A glutamate on one strand of the target, the [ribosomal protein bS18]-alanine N-acetyltransferase from Shewanellaceae, was held from two directions by a 72-residue minibinder: an arginine in a loop formed a salt bridge with it, and a histidine in a helix made a hydrogen bond. Much of the surrounding interface was nonpolar.

Target sequence: MKIEALGQHDAPNMAFIESEAHSHPMSEGALADCFGPLYRCSGLYRDDVLLGFAIVQQIVDEATLFDICVLPSAQGKGLGKLLLEQVIADAQNHGAQVLMLEVRASNMAAIGLYQRLGFTEIGRRKGYYPTIDGREDAVLMDLRLDTAD

Starting binder sequence: SNYPRRKATPAETALLKEQLRFHQAEYADPRRRIARLERQGGGRRTAEYERLKDREFFAIGIMAHINAQLNV

In silico complex, binder last:
Amino acid sequence: MKIEALGQHDAPNMAFIESEAHSHPMSEGALADCFGPLYRCSGLYRDDVLLGFAIVQQIVDEATLFDICVLPSAQGKGLGKLLLEQVIADAQNHGAQVLMLEVRASNMAAIGLYQRLGFTEIGRRKGYYPTIDGREDAVLMDLRLDTAD
Amino acid sequence: SNYPRRKATPAETALLKEQLRFHQAEYADPRRRIARLERQGGGRRTAEYERLKDREFFAIGIMAHINAQLNV
């Protein structure tokens, strides 16, 4: 298992994982914008095969987890937790005091994982996400990363 | 409701100002094309319009965050 930085040449593999993991995947334009200087993209590899990735935007001391996903065939093995732990450590190493995210209210597994890692709910955006026959709320969460003495 | 923000260093400020100018330039073209499609019958129902609105939304969001940080 290796976690390595991703570059723009990885975008096709990321788009594949994105489309397999999400019912409403990130748009191609949004993905292309995630390789600028305010972003860090990390990939989780096994035997040189990309199994998952995370995208973090950081503006000074405020980091935001824009996306995190693992290939469905690789889920259920703690890889999402491993990747998220590395995202948290990386945000701390880059001087972030907070890591923020948004998640579908129905995604109870992801919310549970975030809560176990210390994220707390800070708000909701009503009807933010589309669903097949309506809309659902976004749950806003953050994790305080305050620098050690 | 707001976190206390650290003031950006001179190096961080220079990067943020450069990124602000980049996104302002990236926003100007989509905004103009969006306005044209909004004046056309059926233009708001095109795939091009949806793509341009996504680009606009993304640019507005990041510019707002950059500006908030620069005003600390």
């Amino acid at each position: 298992m290796k976690i390595e930085a991703l570059g723009q040449h990885d975008a096709p593999n990321m788009a594949f994982i994105e489309s397999e993991a999400h019912s409403h995947p990130m748009s191609e334009g949004a993905l292309a914008d995630c390789f600028g200087p305010l972003y860090r993209c990390s990939g989780l590899y096994r035997d040189d095969v990309l199994l998952g990735f995370a995208i973090v935007q950081q503006i000074v001391d405020e980091a935001t987890l824009f996306d995190i996903c693992v290939l469905p065939s690789a889920q259920g093995k703690g890889l999402g937790k491993l990747l998220l732990e590395q995202v948290i450590a990386d945000a701390q190493n880059h001087g972030a005091q907070v890591l923020m995210l948004e998640v579908r209210a129905s995604n109870m597994a992801a919310i549970g994982l975030y809560q176990r890692l210390g994220f707390t709910e800070i708000g909701r955006r009503k009807g933010y996400y589309p669903t097949i026959d309506g809309r659902e709320d976004a749950v806003l969460m953050d994790l305080r990363l305050d620098t050690a003495d | 409701s707001n976190y206390p923000r650290r003031k950006a260093t001179p190096a961080e400020t220079a990067l943020l100002k450069e990124q602000l100018r980049f996104h302002q330039a990236e926003y100007a073209d989509p905004r103009r094309r969006i306005a044209r499609l909004e004046r056309q019958g059926g233009g708001r129902r095109t795939a091009e319009y949806e793509r341009l609105k996504d680009r606009e939304f993304f640019a507005i969001g990041i510019m707002a965050h950059i500006n908030a940080q620069l005003n600390v």

All structures and binding changes described here were predicted by computation, and none was observed in an experiment. Each mutant carried changes to the binder and was compared with the baseline, the best design up to that point.

## Mutant 1: H65Y

His65, in the binder's second helix, lay against target Ile59 and hydrogen-bonded to that glutamate, Glu62. H65Y was predicted to diminish binding greatly. The mutant could not be placed reliably on the target, but tyrosine may have been too long to preserve the bond.

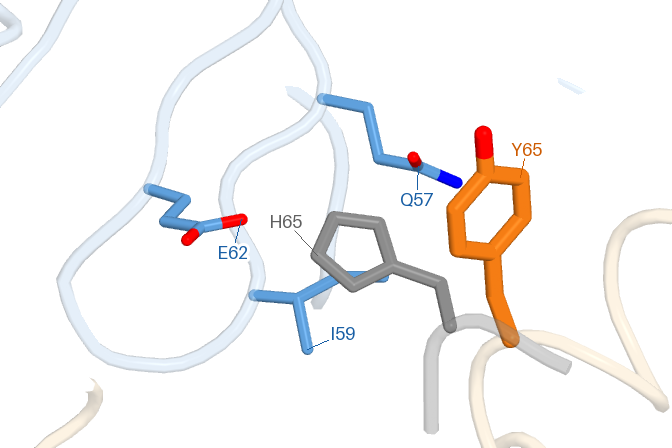
H65Y, with the old side chain in gray, the new one in orange, and target Gln57, Ile59 and Glu62 in blue. In every panel, a dashed line is a polar contact in that particular model; only those that persist from model to model count as bonds in the text.

## Mutant 2: Q69E

One helical turn along, Q69E put a negative charge where glutamine had touched target Ile59 and Val60. The change was predicted to diminish binding. The bound arrangement was uncertain, though repulsion from target Asp61 and Glu62 was a plausible cause.

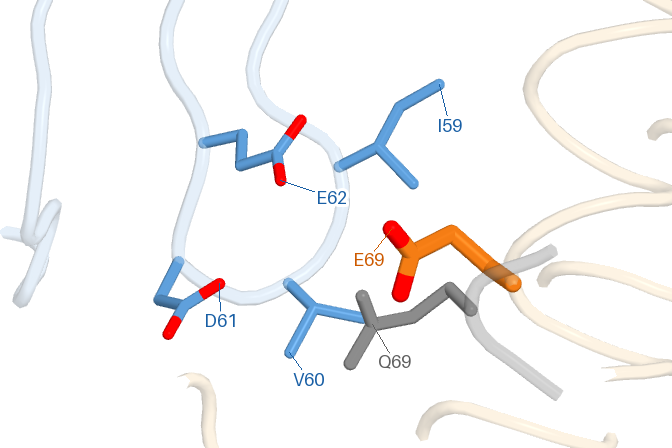
Q69E beside target Ile59, Val60, Asp61 and Glu62.

## Mutant 3: Y3L

Tyr3, in the binder's N-terminal loop, rested on target Val98, Asp142 and Arg144 and hydrogen-bonded to Asp142. Y3L sharply diminished predicted binding. No dependable pose emerged, which suggested that the starting design relied on the ring, its hydroxyl or both.

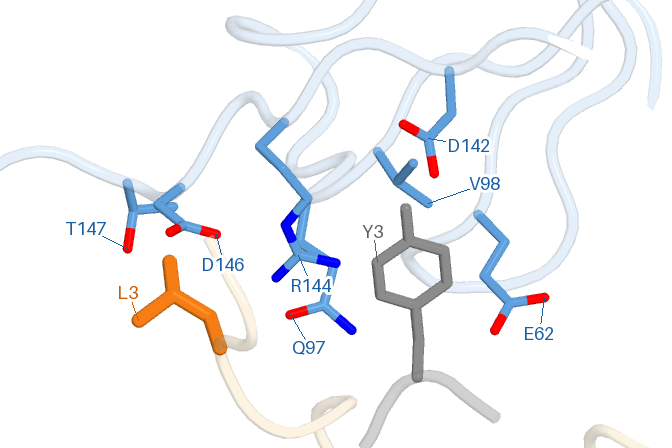
Y3L laid onto the baseline's pose, near target Val98, Asp142 and Arg144.

## Mutant 4: Y3D

Y3D swapped the same tyrosine, with its packing and its bond to target Asp142, for a short acid. Binding was predicted to diminish greatly, and the mutant had no well-defined placement. Aspartate would probably cover target Val98 poorly and could repel Asp142.

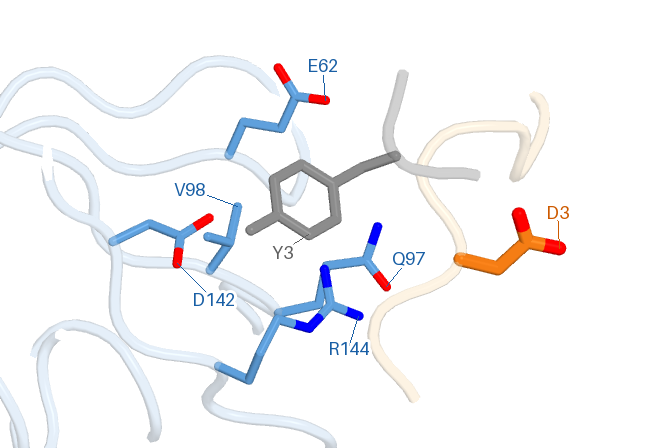
Y3D superimposed on the baseline's pose, near target Val98, Asp142 and Arg144.

## Mutant 5: R5N/H65V

R5N/H65V replaced the binder's partners for target Glu62: the salt-bridging Arg5 and the hydrogen-bonding His65. The pair was predicted to diminish binding severely, so the starting design remained the baseline. No trustworthy complex was obtained. Leaving the glutamate unpaired was a likely cost, although the effects of the changes could not be separated.

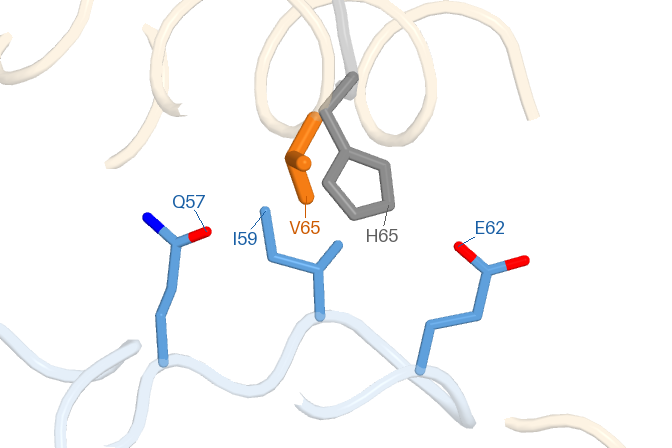
H65V with target Gln57, Ile59 and Glu62.

## Mutant 6: Q69W

Q69W placed a large aromatic side chain where glutamine had met target Ile59 and Val60. It was predicted to boost binding greatly, and the mutant became the baseline. Tryptophan kept those contacts and extended over target Asp61 and Glu62. Its broad ring probably buried enough surface to outweigh the loss of binder Arg6's backbone hydrogen bond to target Asp61 and binder Ile66's contact with target Leu38.

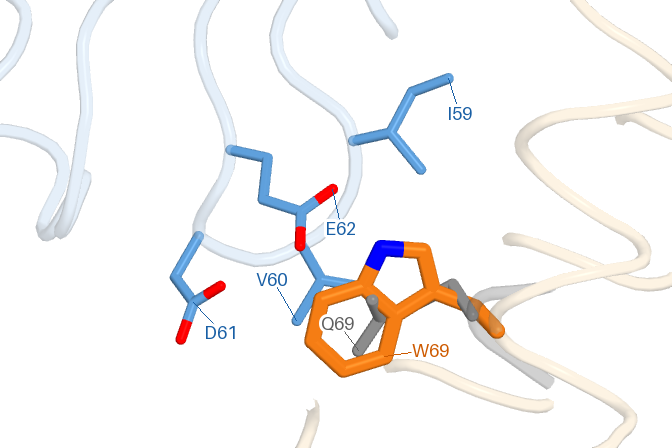
Q69W alongside target Ile59, Val60, Asp61 and Glu62.

## Mutant 7: Q19M

Gln19, in the binder's first helix, sat against target Pro37 and Leu38. Making it nonpolar with Q19M diminished predicted binding. Methionine touched the same loop residues, so the contacts did not explain the loss.

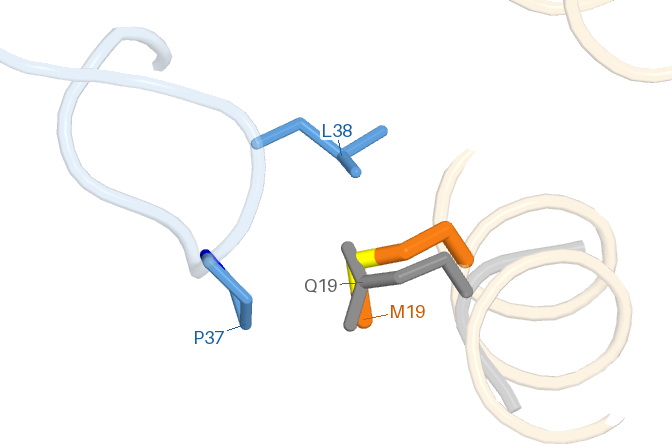
Q19M next to target Pro37 and Leu38.

## Mutant 8: Y3L

Y3L was tried on the Trp69 baseline, where the binder's tyrosine touched target Val98 and Arg144 and hydrogen-bonded to Asp142. Predicted binding was essentially unchanged, and the change was not kept. Leucine retained the packing without the bond. Perhaps Trp69 had made the binder less dependent on its N-terminal loop.

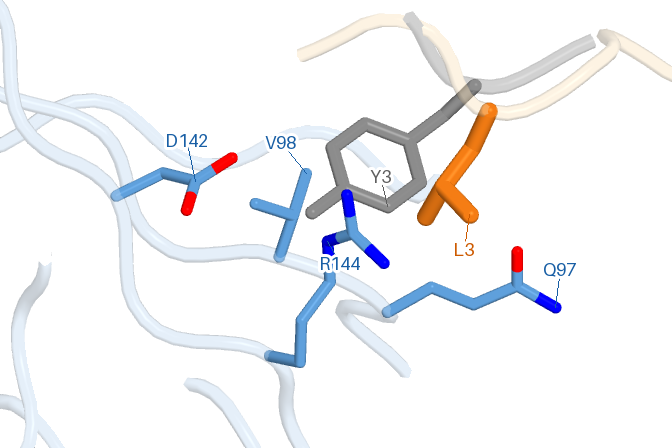
Y3L among target Gln97, Val98, Asp142 and Arg144.

## Mutant 9: W69V

W69V exchanged the ring that spanned target Ile59 through Glu62 for a small, branched side chain. This was predicted to diminish binding. Valine reached only Ile59 and Val60. Binder Glu12 gained contact with target Val60, and binder Leu16 with target Leu38 and Ile59, but these apparently could not make up for the ring.

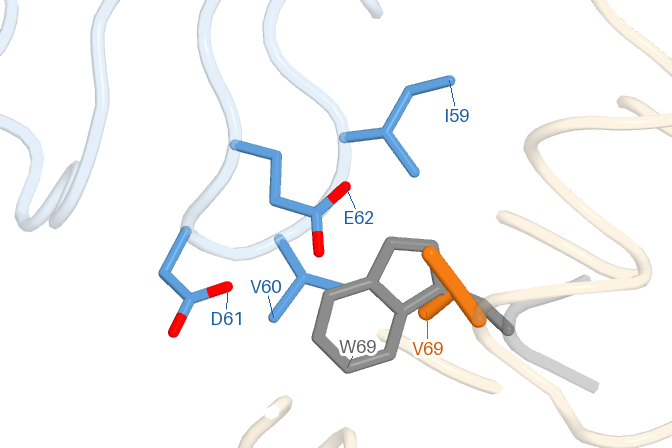
W69V facing target Ile59, Val60, Asp61 and Glu62.

## Mutant 10: E26R/R51S

E26R/R51S altered one residue in each binder helix, neither in consistent contact with the target. Together the changes were predicted to boost binding, and both entered the baseline.

Binder Arg26 lay against target Asp33, forming a salt bridge with it and a hydrogen bond to its backbone. Binder Ser51 only grazed target Ser27, but binder Asp54 gained hydrogen bonds to that serine's side chain and backbone, and binder Tyr3 reached target Gln97. The new charge pairing was a plausible contributor, as was the room freed at position 51, but neither change was tested alone.

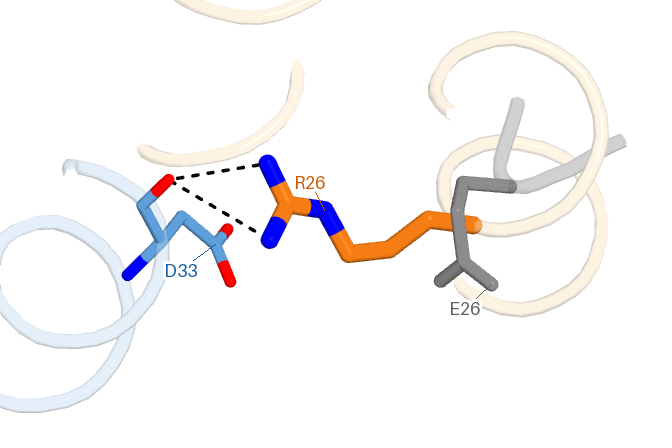
E26R with target Asp33.

## Mutant 11: W69F

In this baseline, binder Trp69 covered target Ile59 through Glu62 and hydrogen-bonded to Glu62 and the Ile59 backbone. W69F left predicted binding about the same, and tryptophan stayed. Phenylalanine touched target Ile59, Val60 and Glu62 without hydrogen bonds, while binder Arg5 stopped packing against Glu62. An aromatic face therefore seemed more important than tryptophan's polar contacts.

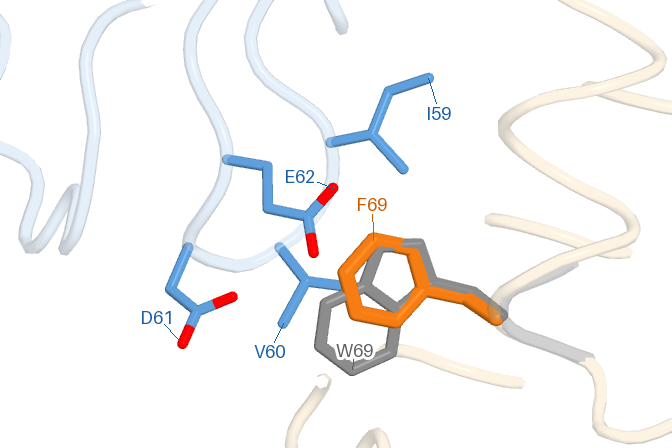
W69F against target Ile59, Val60, Asp61 and Glu62.

## Mutant 12: Y3L

Here Y3L replaced a tyrosine that leaned on target Gln97, Val98 and Arg144 with no bond to Asp142. It made no appreciable difference to predicted binding and was set aside. Leucine still met Val98 and Arg144, which apparently sufficed with the rest of this interface in place.

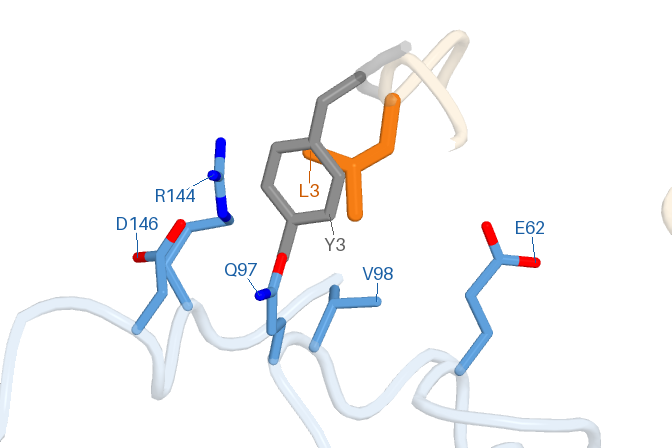
Y3L near target Gln97, Val98 and Arg144.

## Mutant 13: L15F

L15F enlarged a residue of the binder's first helix that touched target Pro37. Computed binding held roughly steady, so the baseline kept leucine. Phenylalanine also reached target Leu38, while binder Leu16 met target Val60 and binder Asp54 met target Ala30. Extra contacts alone evidently did not guarantee a gain.

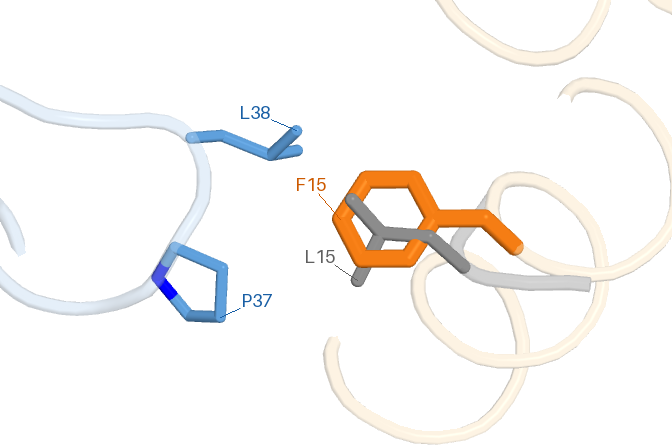
L15F beside target Pro37 and Leu38.

## Mutant 14: D54H

D54H removed the binder aspartate that hydrogen-bonded to the side chain and backbone of target Ser27. Binding was predicted to stay much the same, and the change was not adopted. Histidine merely brushed target Pro25, Met26, Ser27 and Ala30. The aspartate's bonds may have added little overall, as often happens when water can supply similar ones.

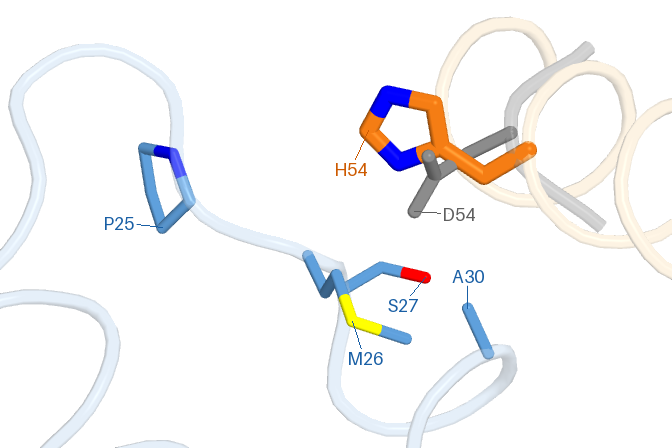
D54H with target Pro25, Met26, Ser27 and Ala30.

## Mutant 15: F58K/W69I

F58K/W69I changed two aromatics in the binder's second helix. Phe58 had nestled against target Met26, Ala30 and Phe66, while Trp69 had packed and hydrogen-bonded along target Ile59 through Glu62. The combination was predicted to diminish binding.

Lysine retained only target Met26, and isoleucine only Ile59 and Val60, although binder Glu12 and Leu16 picked up target Val60 and Ile59, respectively. A charge in a nonpolar patch, the missing ring at position 69, or both could have been responsible.

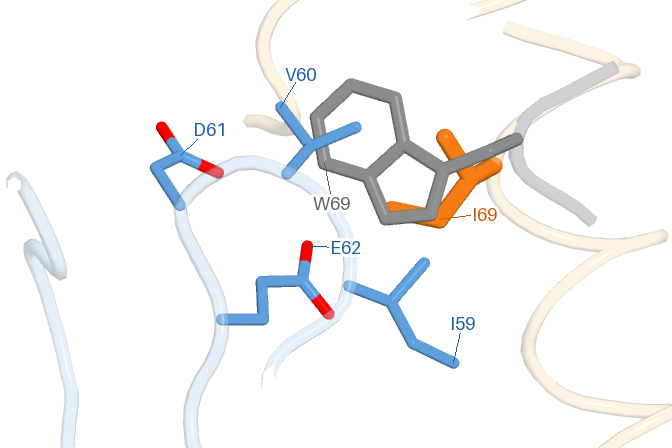
W69I by target Ile59, Val60, Asp61 and Glu62.

## Mutant 16: P30I

P30I replaced a proline in the binder's first helix that had no lasting contact with the target. The change was predicted to boost binding and was kept. Isoleucine made no lasting contact either; elsewhere, binder Asp54 gained target Ala30 and binder Tyr3 lost target Gln97. These shifts offered no clear explanation. Because proline lacks the backbone NH used in helical hydrogen bonds, replacing it may have steadied the helix.

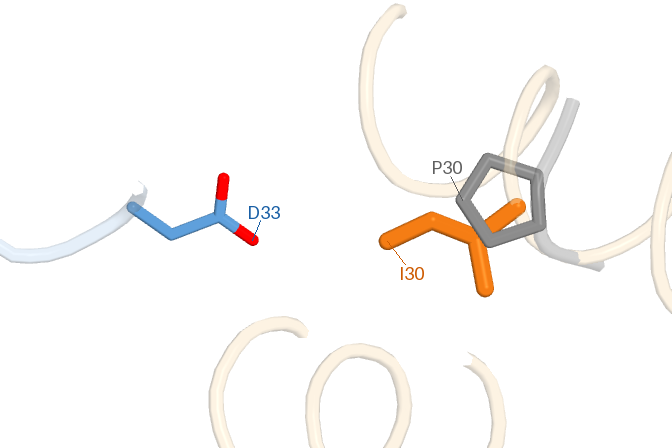
P30I shown with target Asp33.

## The resulting design

The best design was mutant 16, carrying E26R/P30I/R51S/Q69W. Together these changes were predicted to boost binding greatly over the start, and the interface was modelled with confidence.

Final binder sequence: SNYPRRKATPAETALLKEQLRFHQARYADIRRRIARLERQGGGRRTAEYESLKDREFFAIGIMAHINAWLNV

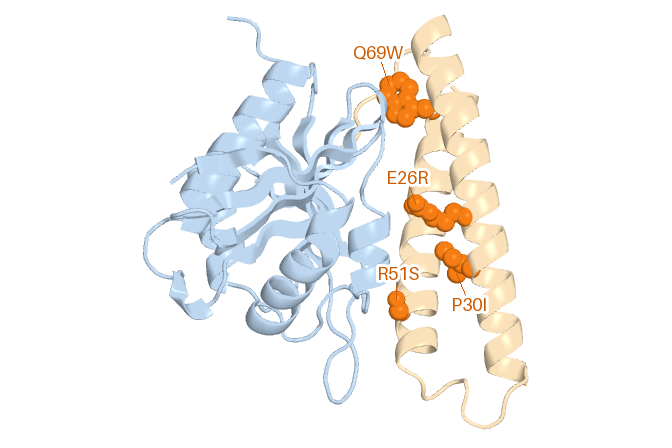
The whole final complex, with the target in pale blue, the binder in pale orange and the side chains that differ from the start as orange spheres.

## What the predictions favored

The predictions favored an aromatic residue at binder position 69, either tryptophan or phenylalanine, lying across the target's stretch from Ile59 to Glu62. Beside it, they favored keeping binder His65 and probably Arg5 as partners for target Glu62. Binder Phe58 suited the nonpolar patch of target Met26, Ala30 and Phe66, though it was never changed alone. Also preferred in the binder were Gln19 against target Pro37 and Leu38, Arg26 facing target Asp33 in combination with Ser51, and isoleucine over proline at position 30.

The substitutions to avoid were glutamate or valine at binder position 69, tyrosine at 65, methionine at 19 and aspartate at 3, along with the pairs R5N/H65V and F58K/W69I. Tyrosine was the safer choice at position 3, since leucine matched it only in baselines containing Trp69. Positions 15 and 54 each tolerated the one alternative tried, with no predicted gain.